On the target's surface, one helix turns a broad, flat tryptophan outward, the largest aromatic side chain at this site. What should a binder place against it, and against the mix of greasy, polar and charged residues around it?

The target is a VapC family toxin, the toxin half of a type II toxin-antitoxin system, from an unclassified Nostoc; the sequence may be one domain of the protein. The binder is a minibinder of 91 residues.

Target sequence: MIGLDTNILVRYLTKDDEKQWMQAAEIIEGGEQCFVANIVLCELVWVLRNKPYQFSREEISNTIDLMLQCGSISVLQIYQMRKKILAPSP

Starting binder sequence: NPDSSSSSMSIAELIEFIDLLLFFLEQSEDESSEMYSRFMRLAKPVQKAAVKNGVSAAEAQKAIEIGQAEPNKKSLKAMLKALKKIVEAAQ

In silico complex, binder last:
């Protein structure tokens, strides 16, 4: 089982550097199960919210949904993040 | 080409992010030094973003020092709660 770091996730999800995206895809799609720690999910949100990406709340939600669809990524913590992000703002 | 400078998060977005940190910290059963270090590392850009939004640099630093008191979950929670309170006051 491979622990995914924030940089690998950013490269894979944004595809802003083709060579690094291909390296990330080789890991994520390479057949071994991957997991994402809680703090890495938080770091990912920080990176995507800020420049150069400036993802909206909806774009963050779509990114989480994409990660949930990756069969090679362990989903429990990602599902909890989705519930937190989708909760209505008071 | 887009500007790649520091955080552009609003006060409201910072509060939401601190709440996300508290949410995952409360659920975490991992109390390793690695998890502590990563939470502390992420607290620094949050501190900088808060100061950019008008939070006192001295107050933000006092909050960070709460997390540095002991390398454990309790100190991290106290730090994040202190940061949230300071950011809310700047709203």
């Amino acid at each position: 089982m491979i622990g995914l770091d924030t940089n690998i996730l950013v490269r894979y999800l944004t595809k802003d550097d083709e060579k690094q995206w291909m390296q990330a895809a080789e890991i994520i799609e390479g057949g071994e199960q991957c997991f994402v720690a809680n703090i890495v999910l938080c770091e990912l949100v920080w990176v995507l919210r800020n420049k150069p990406y400036q993802f909206s709340r909806e774009e963050i939600s779509n990114t989480i949904d994409l990660m949930l669809q990756c069969g090679s990524i362990s989903v429990l913590q990602i599902y909890q993040m989705r519930k937190k992000i989708l909760a209505p703002s008071p | 080409n887009p500007d790649s400078s520091s955080s552009s998060m609003s006060i409201a977005e910072l509060i939401e992010f601190i709440d996300l940190l508290l949410f995952f910290l409360e659920q975490s059963e991992d109390e390793s030094s690695e998890m502590y270090s990563r939470f502390m590392r992420l607290a620094k850009p949050v501190q900088k973003a808060a100061v950019k939004n008008g939070v006192s640099a001295a107050e933000a630093q006092k909050a960070i020092e709460i997390g540095q008191a002991e390398p454990n979950k309790k100190s991290l929670k106290a730090m994040l709660k202190a940061l949230k309170k300071i950011v809310e006051a700047a709203q």

The tryptophan is Trp46 of the target. Its helix also presents Asn38, Ile39, Cys42, Glu43, Val45 and Arg49, with Asn50, Lys51 and Gln54 in the loop beyond. Gln80, Met81 and Lys84 lie on another helix. The binder meets this surface with a loop (Ser6 to Met9) and two helices.

Every structure and every effect on binding below comes from a structure prediction model's scoring of the interface, not from an experiment, so whether any of these designs really binds is unknown. Each step tries one mutation on the parent, the best design so far.

## Step 1: arginine in place of Phe17

What is the expected binding outcome of arginine in place of Phe17, on the binder's first helix?

Probably diminished binding, by a large predicted margin; the starting design remains the parent. Phe17 lies against the target's Cys42, Val45 and Trp46. With arginine, the model settles on no reliable placement, so there are no new contacts to read. A likely reason is that a positive charge suits this mostly nonpolar patch poorly.

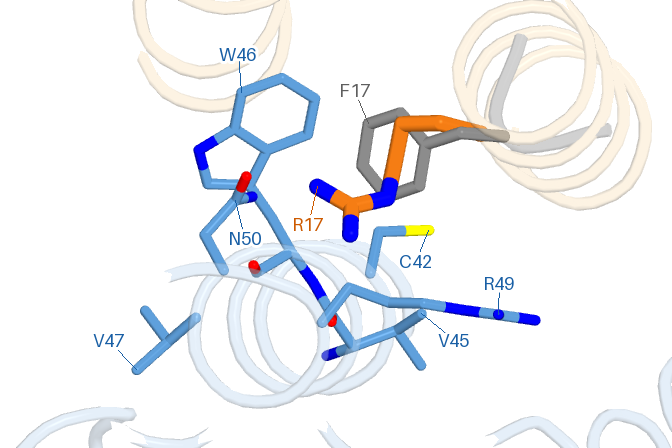
Arginine in place of Phe17 near the target's Cys42, Val45, Trp46 and Arg49, with the old side chain gray, the new one orange and target residues blue. Throughout, dashed lines are the polar contacts of just the one model drawn; the description keeps to bonds found in a majority of the models.

## Step 2: methionine in place of Phe24

A supervisor asks for a check: is the version with methionine in place of Phe24 a better predicted binder than the parent?

Yes, it is the better binder by a large predicted margin, and it becomes the parent. Phe24, near the end of the first helix, touches the target's Asn38, Cys42, Gln80 and Met81, while its backbone hydrogen-bonds to Asn38. Methionine keeps that bond and gives up Gln80 for Leu41, and the binder's Ser28 now reaches Asn38. Perhaps a slim, flexible nonpolar chain fits here better than a rigid ring.

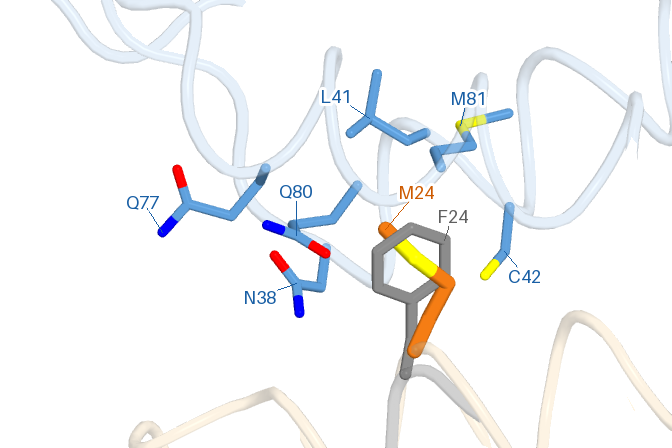
Methionine in place of Phe24, with the target's Asn38, Leu41, Cys42, Gln80 and Met81.

## Step 3: glutamate in place of Ser6

Is the variant with glutamate in place of Ser6 predicted to be the better binder here?

No, it is predicted worse, and the Met24 design stays the parent. Ser6, in the binder's opening loop, rests against the target's Lys51. An acid might be expected to pair with that lysine, yet no salt bridge appears; Glu6 only grazes Asn50. The lost lysine contact fits the result, though it may not be the whole cause.

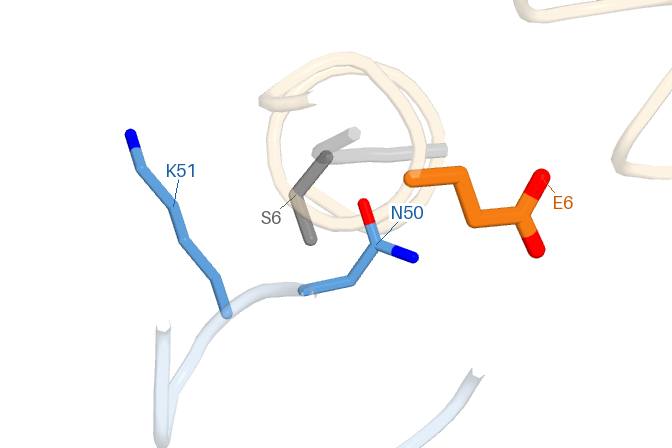
Glutamate in place of Ser6, with the target's Asn50 and Lys51.

## Step 4: isoleucine in place of Met24

What is the expected binding outcome of isoleucine in place of Met24, the residue introduced in step 2?

Probably diminished binding, so methionine stays in the parent. Isoleucine still touches the target's Asn38, Cys42 and Met81 and adds Ile39, but it loses Leu41 and the backbone hydrogen bond to Asn38. Elsewhere, Phe17 and Leu20 let go of Val45 and Ser28 leaves Asn38, while Glu16 gains a hydrogen bond to the backbone of the target's Ser89. Both residues are nonpolar, so the difference probably lies in shape: isoleucine is branched and shorter.

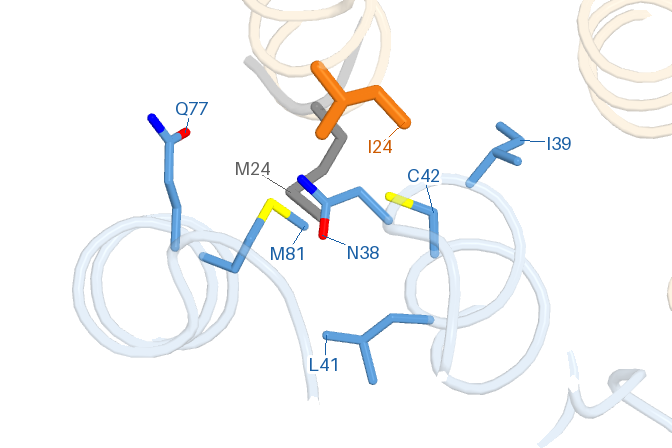
Isoleucine in place of Met24, with the target's Asn38, Ile39, Leu41, Cys42 and Met81.

## Step 5: glutamate in place of Leu22

A supervisor wants to know: is the version with glutamate in place of Leu22 a better predicted binder than the parent?

No, it is a poorer binder in the prediction, and the parent keeps Leu22. Neither leucine nor glutamate has a steady contact with the target at this first-helix position. The one recorded loss is remote: the backbone hydrogen bond from the binder's Ser8 to Asn50. The contacts alone don't explain the result.

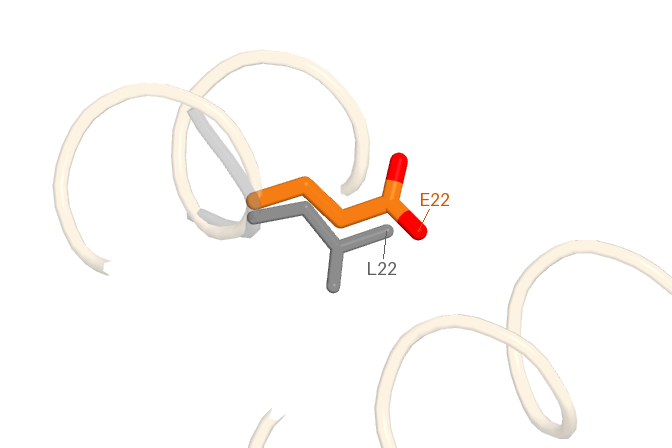
Glutamate in place of Leu22, with no target residue close enough to be drawn.

## Step 6: histidine in place of Phe17

Is the variant with histidine in place of Phe17 predicted to be the better binder here?

No, it is predicted far worse, so Phe17 stays. The phenylalanine again covers the target's Cys42, Val45 and Trp46, and with histidine the model again finds no placement it trusts. Histidine has a ring too, but a smaller and more polar one, which may be why it can't stand in for phenylalanine.

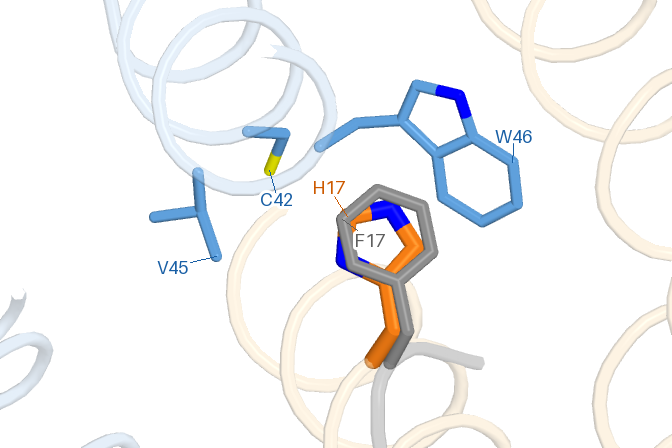
Histidine in place of Phe17, with the target's Cys42, Val45 and Trp46.

## Step 7: arginine in place of Gln27

What is the expected binding outcome of arginine in place of Gln27, at the far end of the first helix?

Probably unchanged binding, and the parent keeps its glutamine. Gln27 has only a glancing contact with the target's Asn38. The longer arginine lies against Gln80 instead, but the new contact brings no predicted gain, perhaps because this position sits at the margin of the interface.

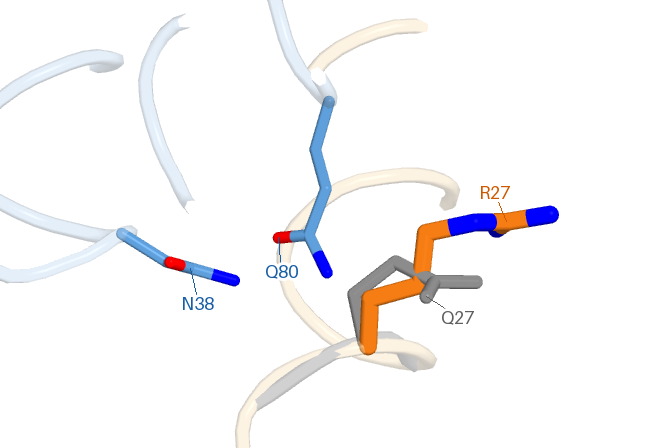
Arginine in place of Gln27, with the target's Asn38 and Gln80.

## Step 8: isoleucine in place of Gln27

A supervisor asks about the same position: is the version with isoleucine in place of Gln27 a better predicted binder than the parent?

No, they are on par in the prediction, and glutamine stays. Isoleucine also moves from Asn38 to Gln80, so a charged and a greasy side chain end up in the same place with the same result. Ser8 loses its backbone hydrogen bond to Asn50 here, as it did in step 5, yet this time without a predicted cost.

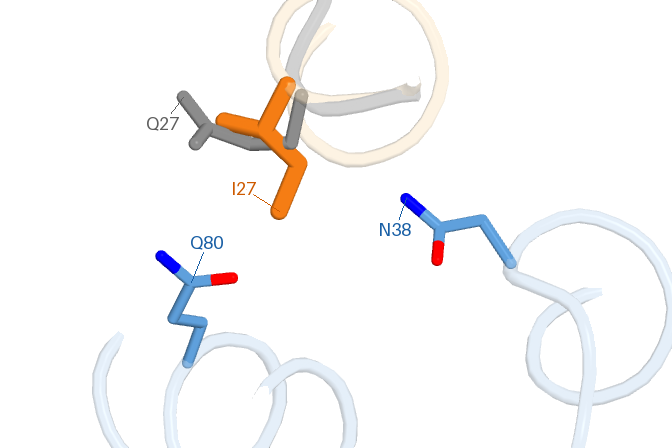
Isoleucine in place of Gln27, with the target's Asn38 and Gln80.

## Step 9: glutamate in place of Met9

Is the variant with glutamate in place of Met9 predicted to be the better binder here?

No, it is predicted far worse, and Met9 is kept. In the parent, this loop methionine covers the target's Trp46 and Asn50. Glutamate holds no steady contact, and the neighboring Ser7 and Ser8 lose their hydrogen bonds to Asn50 and Gln54. A new salt bridge from the binder's Arg41 to Glu43 doesn't make up for this. A charged side chain is probably a poor partner for the tryptophan's nonpolar surface.

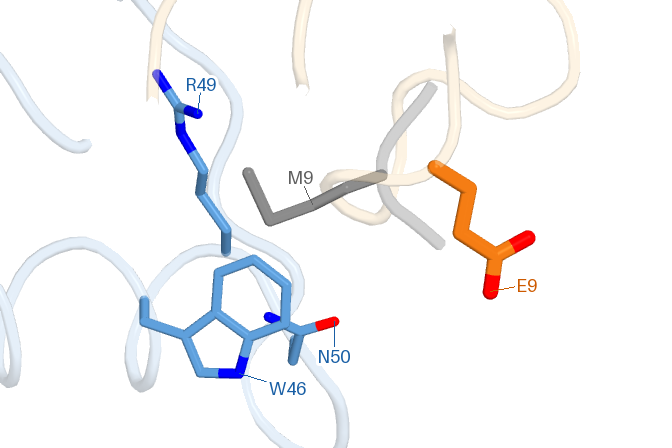
Glutamate in place of Met9, with the target's Trp46, Arg49 and Asn50.

## Step 10: tryptophan in place of Phe39

What is the expected binding outcome of tryptophan in place of Phe39, on the binder's second helix?

Probably improved binding, so the parent now carries both Met24 and Trp39. Phe39 touches only Ile39 of the target. Tryptophan keeps that contact and adds Asn38 and Cys42. The larger aromatic surface likely covers more of the target's helix.

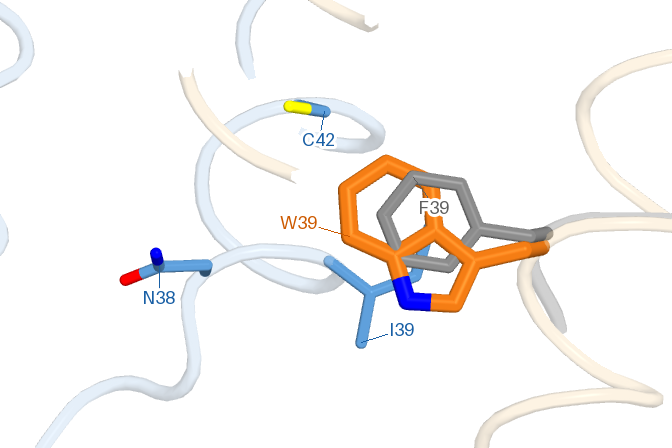
Tryptophan in place of Phe39, with the target's Asn38, Ile39 and Cys42.

## Step 11: threonine in place of Ser28

A supervisor would like this checked: is the version with threonine in place of Ser28 a better predicted binder than the parent?

No, they are on par in the prediction, and the parent keeps serine. Ser28, in the loop after the first helix, rests against the target's Asn38. Threonine forms a hydrogen bond with that asparagine, while Met24 loses its contact with Leu41. The gain and the loss may offset each other.

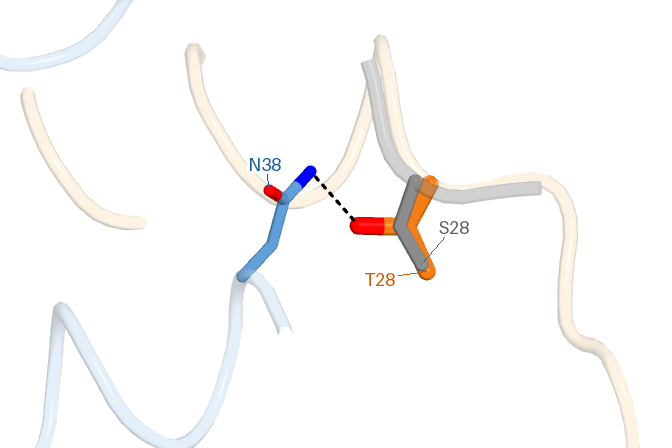
Threonine in place of Ser28, with the target's Asn38.

## Step 12: tryptophan in place of Leu21

Is the variant with tryptophan in place of Leu21 predicted to be the better binder here?

No, it is predicted worse, and leucine stays. Leu21 sits against the target's Cys42. Tryptophan, though larger, makes only slight contact there, while the binder's Ala49 picks up Trp46. The space facing Cys42 is probably too tight for so bulky a side chain from this position.

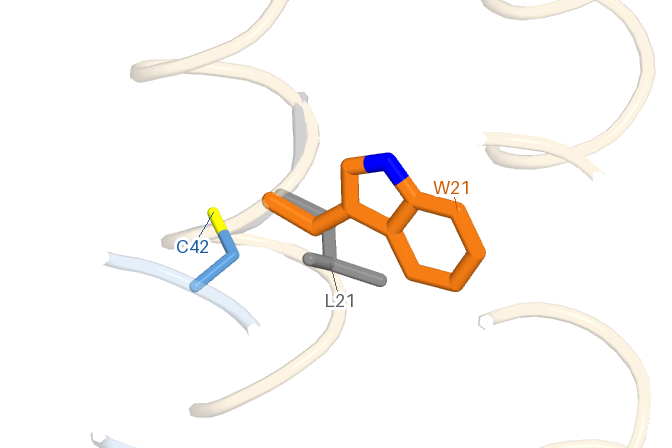
Tryptophan in place of Leu21, with the target's Cys42.

## Step 13: aspartate in place of Arg38

What is the expected binding outcome of aspartate in place of Arg38, on the second helix?

Probably diminished binding, so Arg38 is retained. The arginine forms salt bridges with two acids of the target, Asp5 and Glu43, and also lies against Ile39. Aspartate keeps only the Ile39 contact, and the salt bridge between the binder's Glu13 and the target's Arg49 disappears as well. Placing a negative charge near two others is the likely problem.

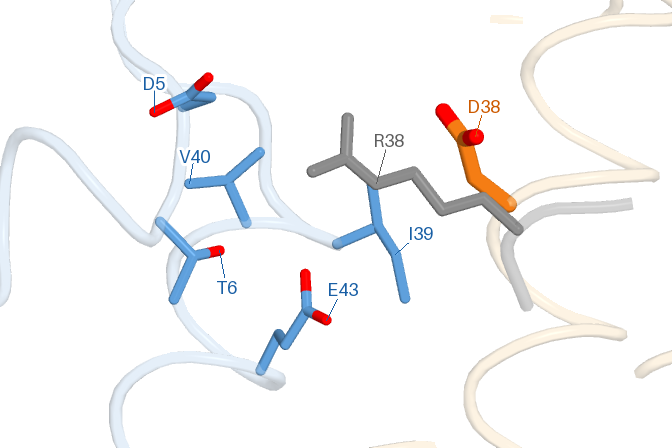
Aspartate in place of Arg38, with the target's Asp5, Ile39 and Glu43.

## Step 14: tyrosine in place of Ser8

A supervisor raises a loop position: is the version with tyrosine in place of Ser8 a better predicted binder than the parent?

No, they are on par in the prediction, and serine stays. Ser8 has a backbone hydrogen bond to the target's Asn50 and another hydrogen bond to Gln54. Tyrosine gives up both for a light touch on Asn50, and Ser7 and Ser28 lose their contacts with Asn50 and Asn38. That so many losses leave the prediction level suggests these polar contacts carry little weight in it.

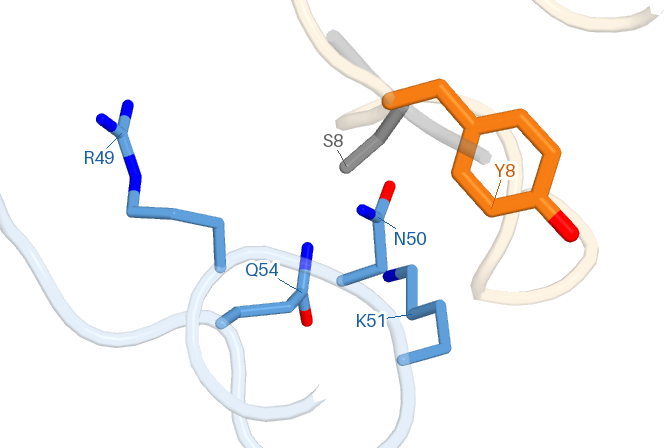
Tyrosine in place of Ser8, with the target's Asn50, Lys51 and Gln54.

## Step 15: alanine in place of Ser28

Is the variant with alanine in place of Ser28 predicted to be the better binder here?

No, it is predicted comparable, and the parent is unchanged. Alanine removes the hydroxyl and leaves only a faint contact with the target's Asn38. With threonine also level in step 11, the prediction seems tolerant of small side chains here.

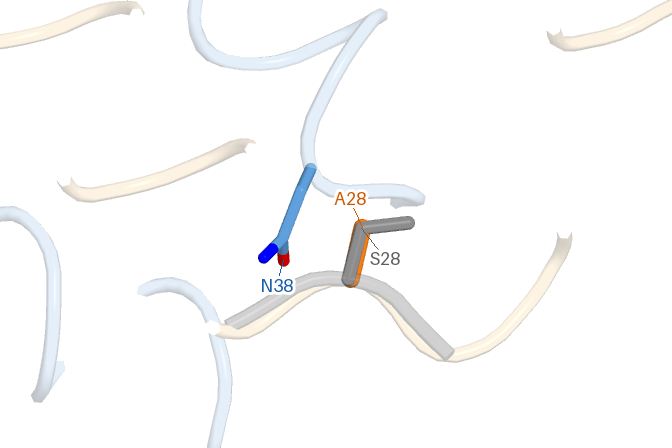
Alanine in place of Ser28, with the target's Asn38.

## Step 16: asparagine in place of Ser7

What is the expected binding outcome of asparagine in place of Ser7, in the opening loop?

Probably unchanged binding, and Ser7 stays. Serine's hydrogen bond to the target's Asn50 gives way to light touches on Trp46 and Asn50. Ala49 gains Trp46, while Ser28 loses Asn38. The lost hydrogen bond probably counts for little by itself.

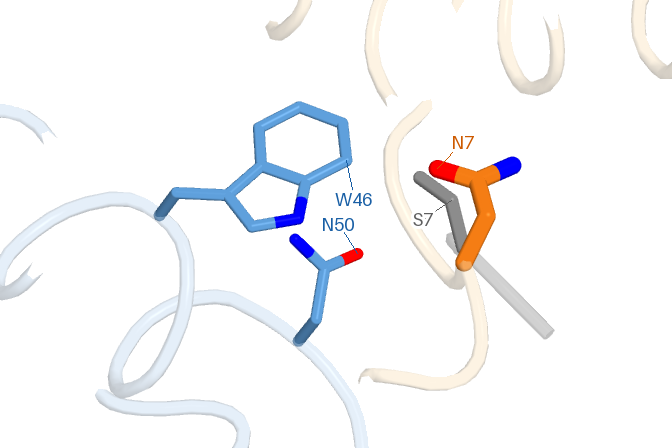
Asparagine in place of Ser7, with the target's Trp46 and Asn50.

## Step 17: arginine in place of Phe17, on the newer parent

A supervisor asks whether the background matters: now that Met24 and Trp39 are in place, is the version with arginine in place of Phe17 a better predicted binder than the parent?

No, it is a far poorer binder in the prediction, and Phe17 stays. In this parent, Phe17 rests on the target's Val45 and Trp46. With arginine, the model once more gives no dependable placement. As in step 1, the charge is the likely obstacle, and the two mutations gained since then don't rescue it.

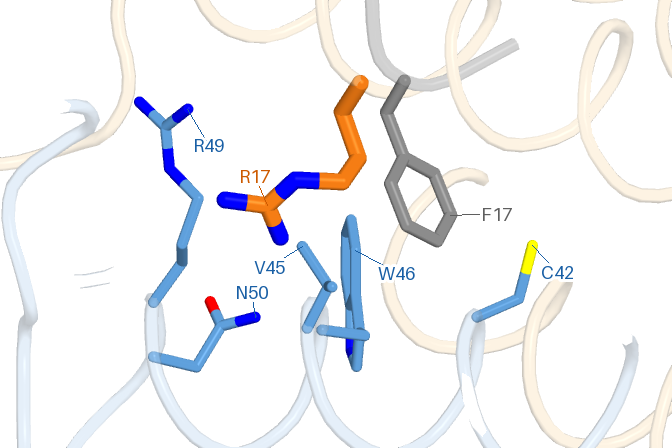
Arginine in place of Phe17 in the newer parent, with the target's Cys42, Val45, Trp46 and Arg49.

## Step 18: tryptophan in place of Phe17

Is the variant with tryptophan in place of Phe17 predicted to be the better binder here?

No, it is predicted worse, so phenylalanine stays. Tryptophan still touches Val45 and Trp46, and the binder's Met35 gains Ile39. In the loop, however, Ser7 and Ser8 lose their hydrogen bonds to Asn50, and Met9 loses its contact with the same residue. The extra bulk may disturb the fit nearby, though the contacts don't settle it.

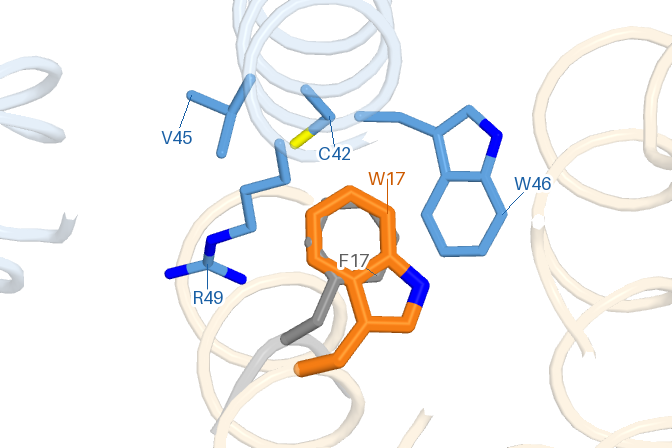
Tryptophan in place of Phe17, with the target's Cys42, Val45, Trp46 and Arg49.

## Step 19: aspartate in place of Ser8

What is the expected binding outcome of aspartate in place of Ser8?

Probably unchanged binding, and the parent keeps Ser8. Aspartate gains a salt bridge with the target's Lys51 but loses serine's hydrogen bonds to Asn50 and Gln54. Met9 also leaves Asn50, and Arg38 leaves Ile39. The new charge pairing may simply offset what is lost.

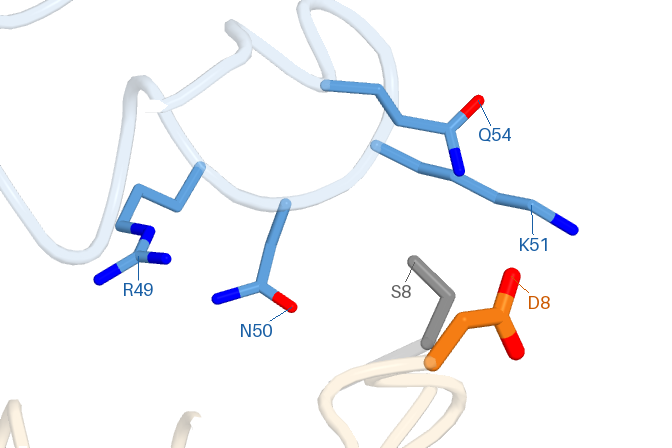
Aspartate in place of Ser8, with the target's Asn50, Lys51 and Gln54.

## What does this site ask of a binder?

The best design overall is the parent from step 10, which differs from the start by methionine in place of Phe24 and tryptophan in place of Phe39. It is predicted to bind far better than the starting design.

Final binder sequence: NPDSSSSSMSIAELIEFIDLLLFMLEQSEDESSEMYSRWMRLAKPVQKAAVKNGVSAAEAQKAIEIGQAEPNKKSLKAMLKALKKIVEAAQ

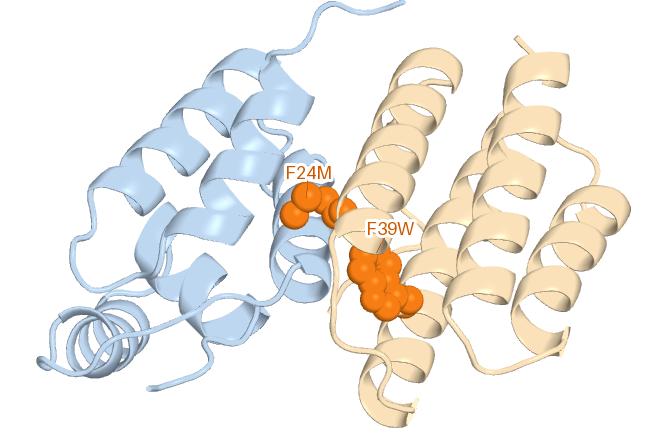
The whole final complex, with the target pale blue, the binder pale orange and the side chains that differ from the start shown as orange spheres.

Which positions carry the interface? The predictions point first to Phe17 and Met9, which cover the target's Trp46 and its neighbors. Position 17 favors phenylalanine: arginine and histidine cost a great deal, and tryptophan costs less but still loses. Position 9 favors nonpolar methionine over glutamate.

Around Asn38 and Cys42, side-chain shape seems to matter. Position 24 favors methionine over both phenylalanine and isoleucine. Position 39 favors tryptophan over phenylalanine, yet position 21 favors leucine over tryptophan, so a larger side chain helps only where there is room. At position 38, facing Asp5 and Glu43, the predictions favor arginine over aspartate.

Where is there freedom? Positions 7, 8, 27 and 28 accept every mutation tried with no predicted gain or loss, so new contacts there are weak grounds for a change. Position 6 is less forgiving, since glutamate loses to serine despite the nearby lysine. Leu22 is also best left alone, though its contacts don't say why.

What should be avoided? Above all, charged or strongly polar side chains against Trp46, and negative charge beside the target's own acids.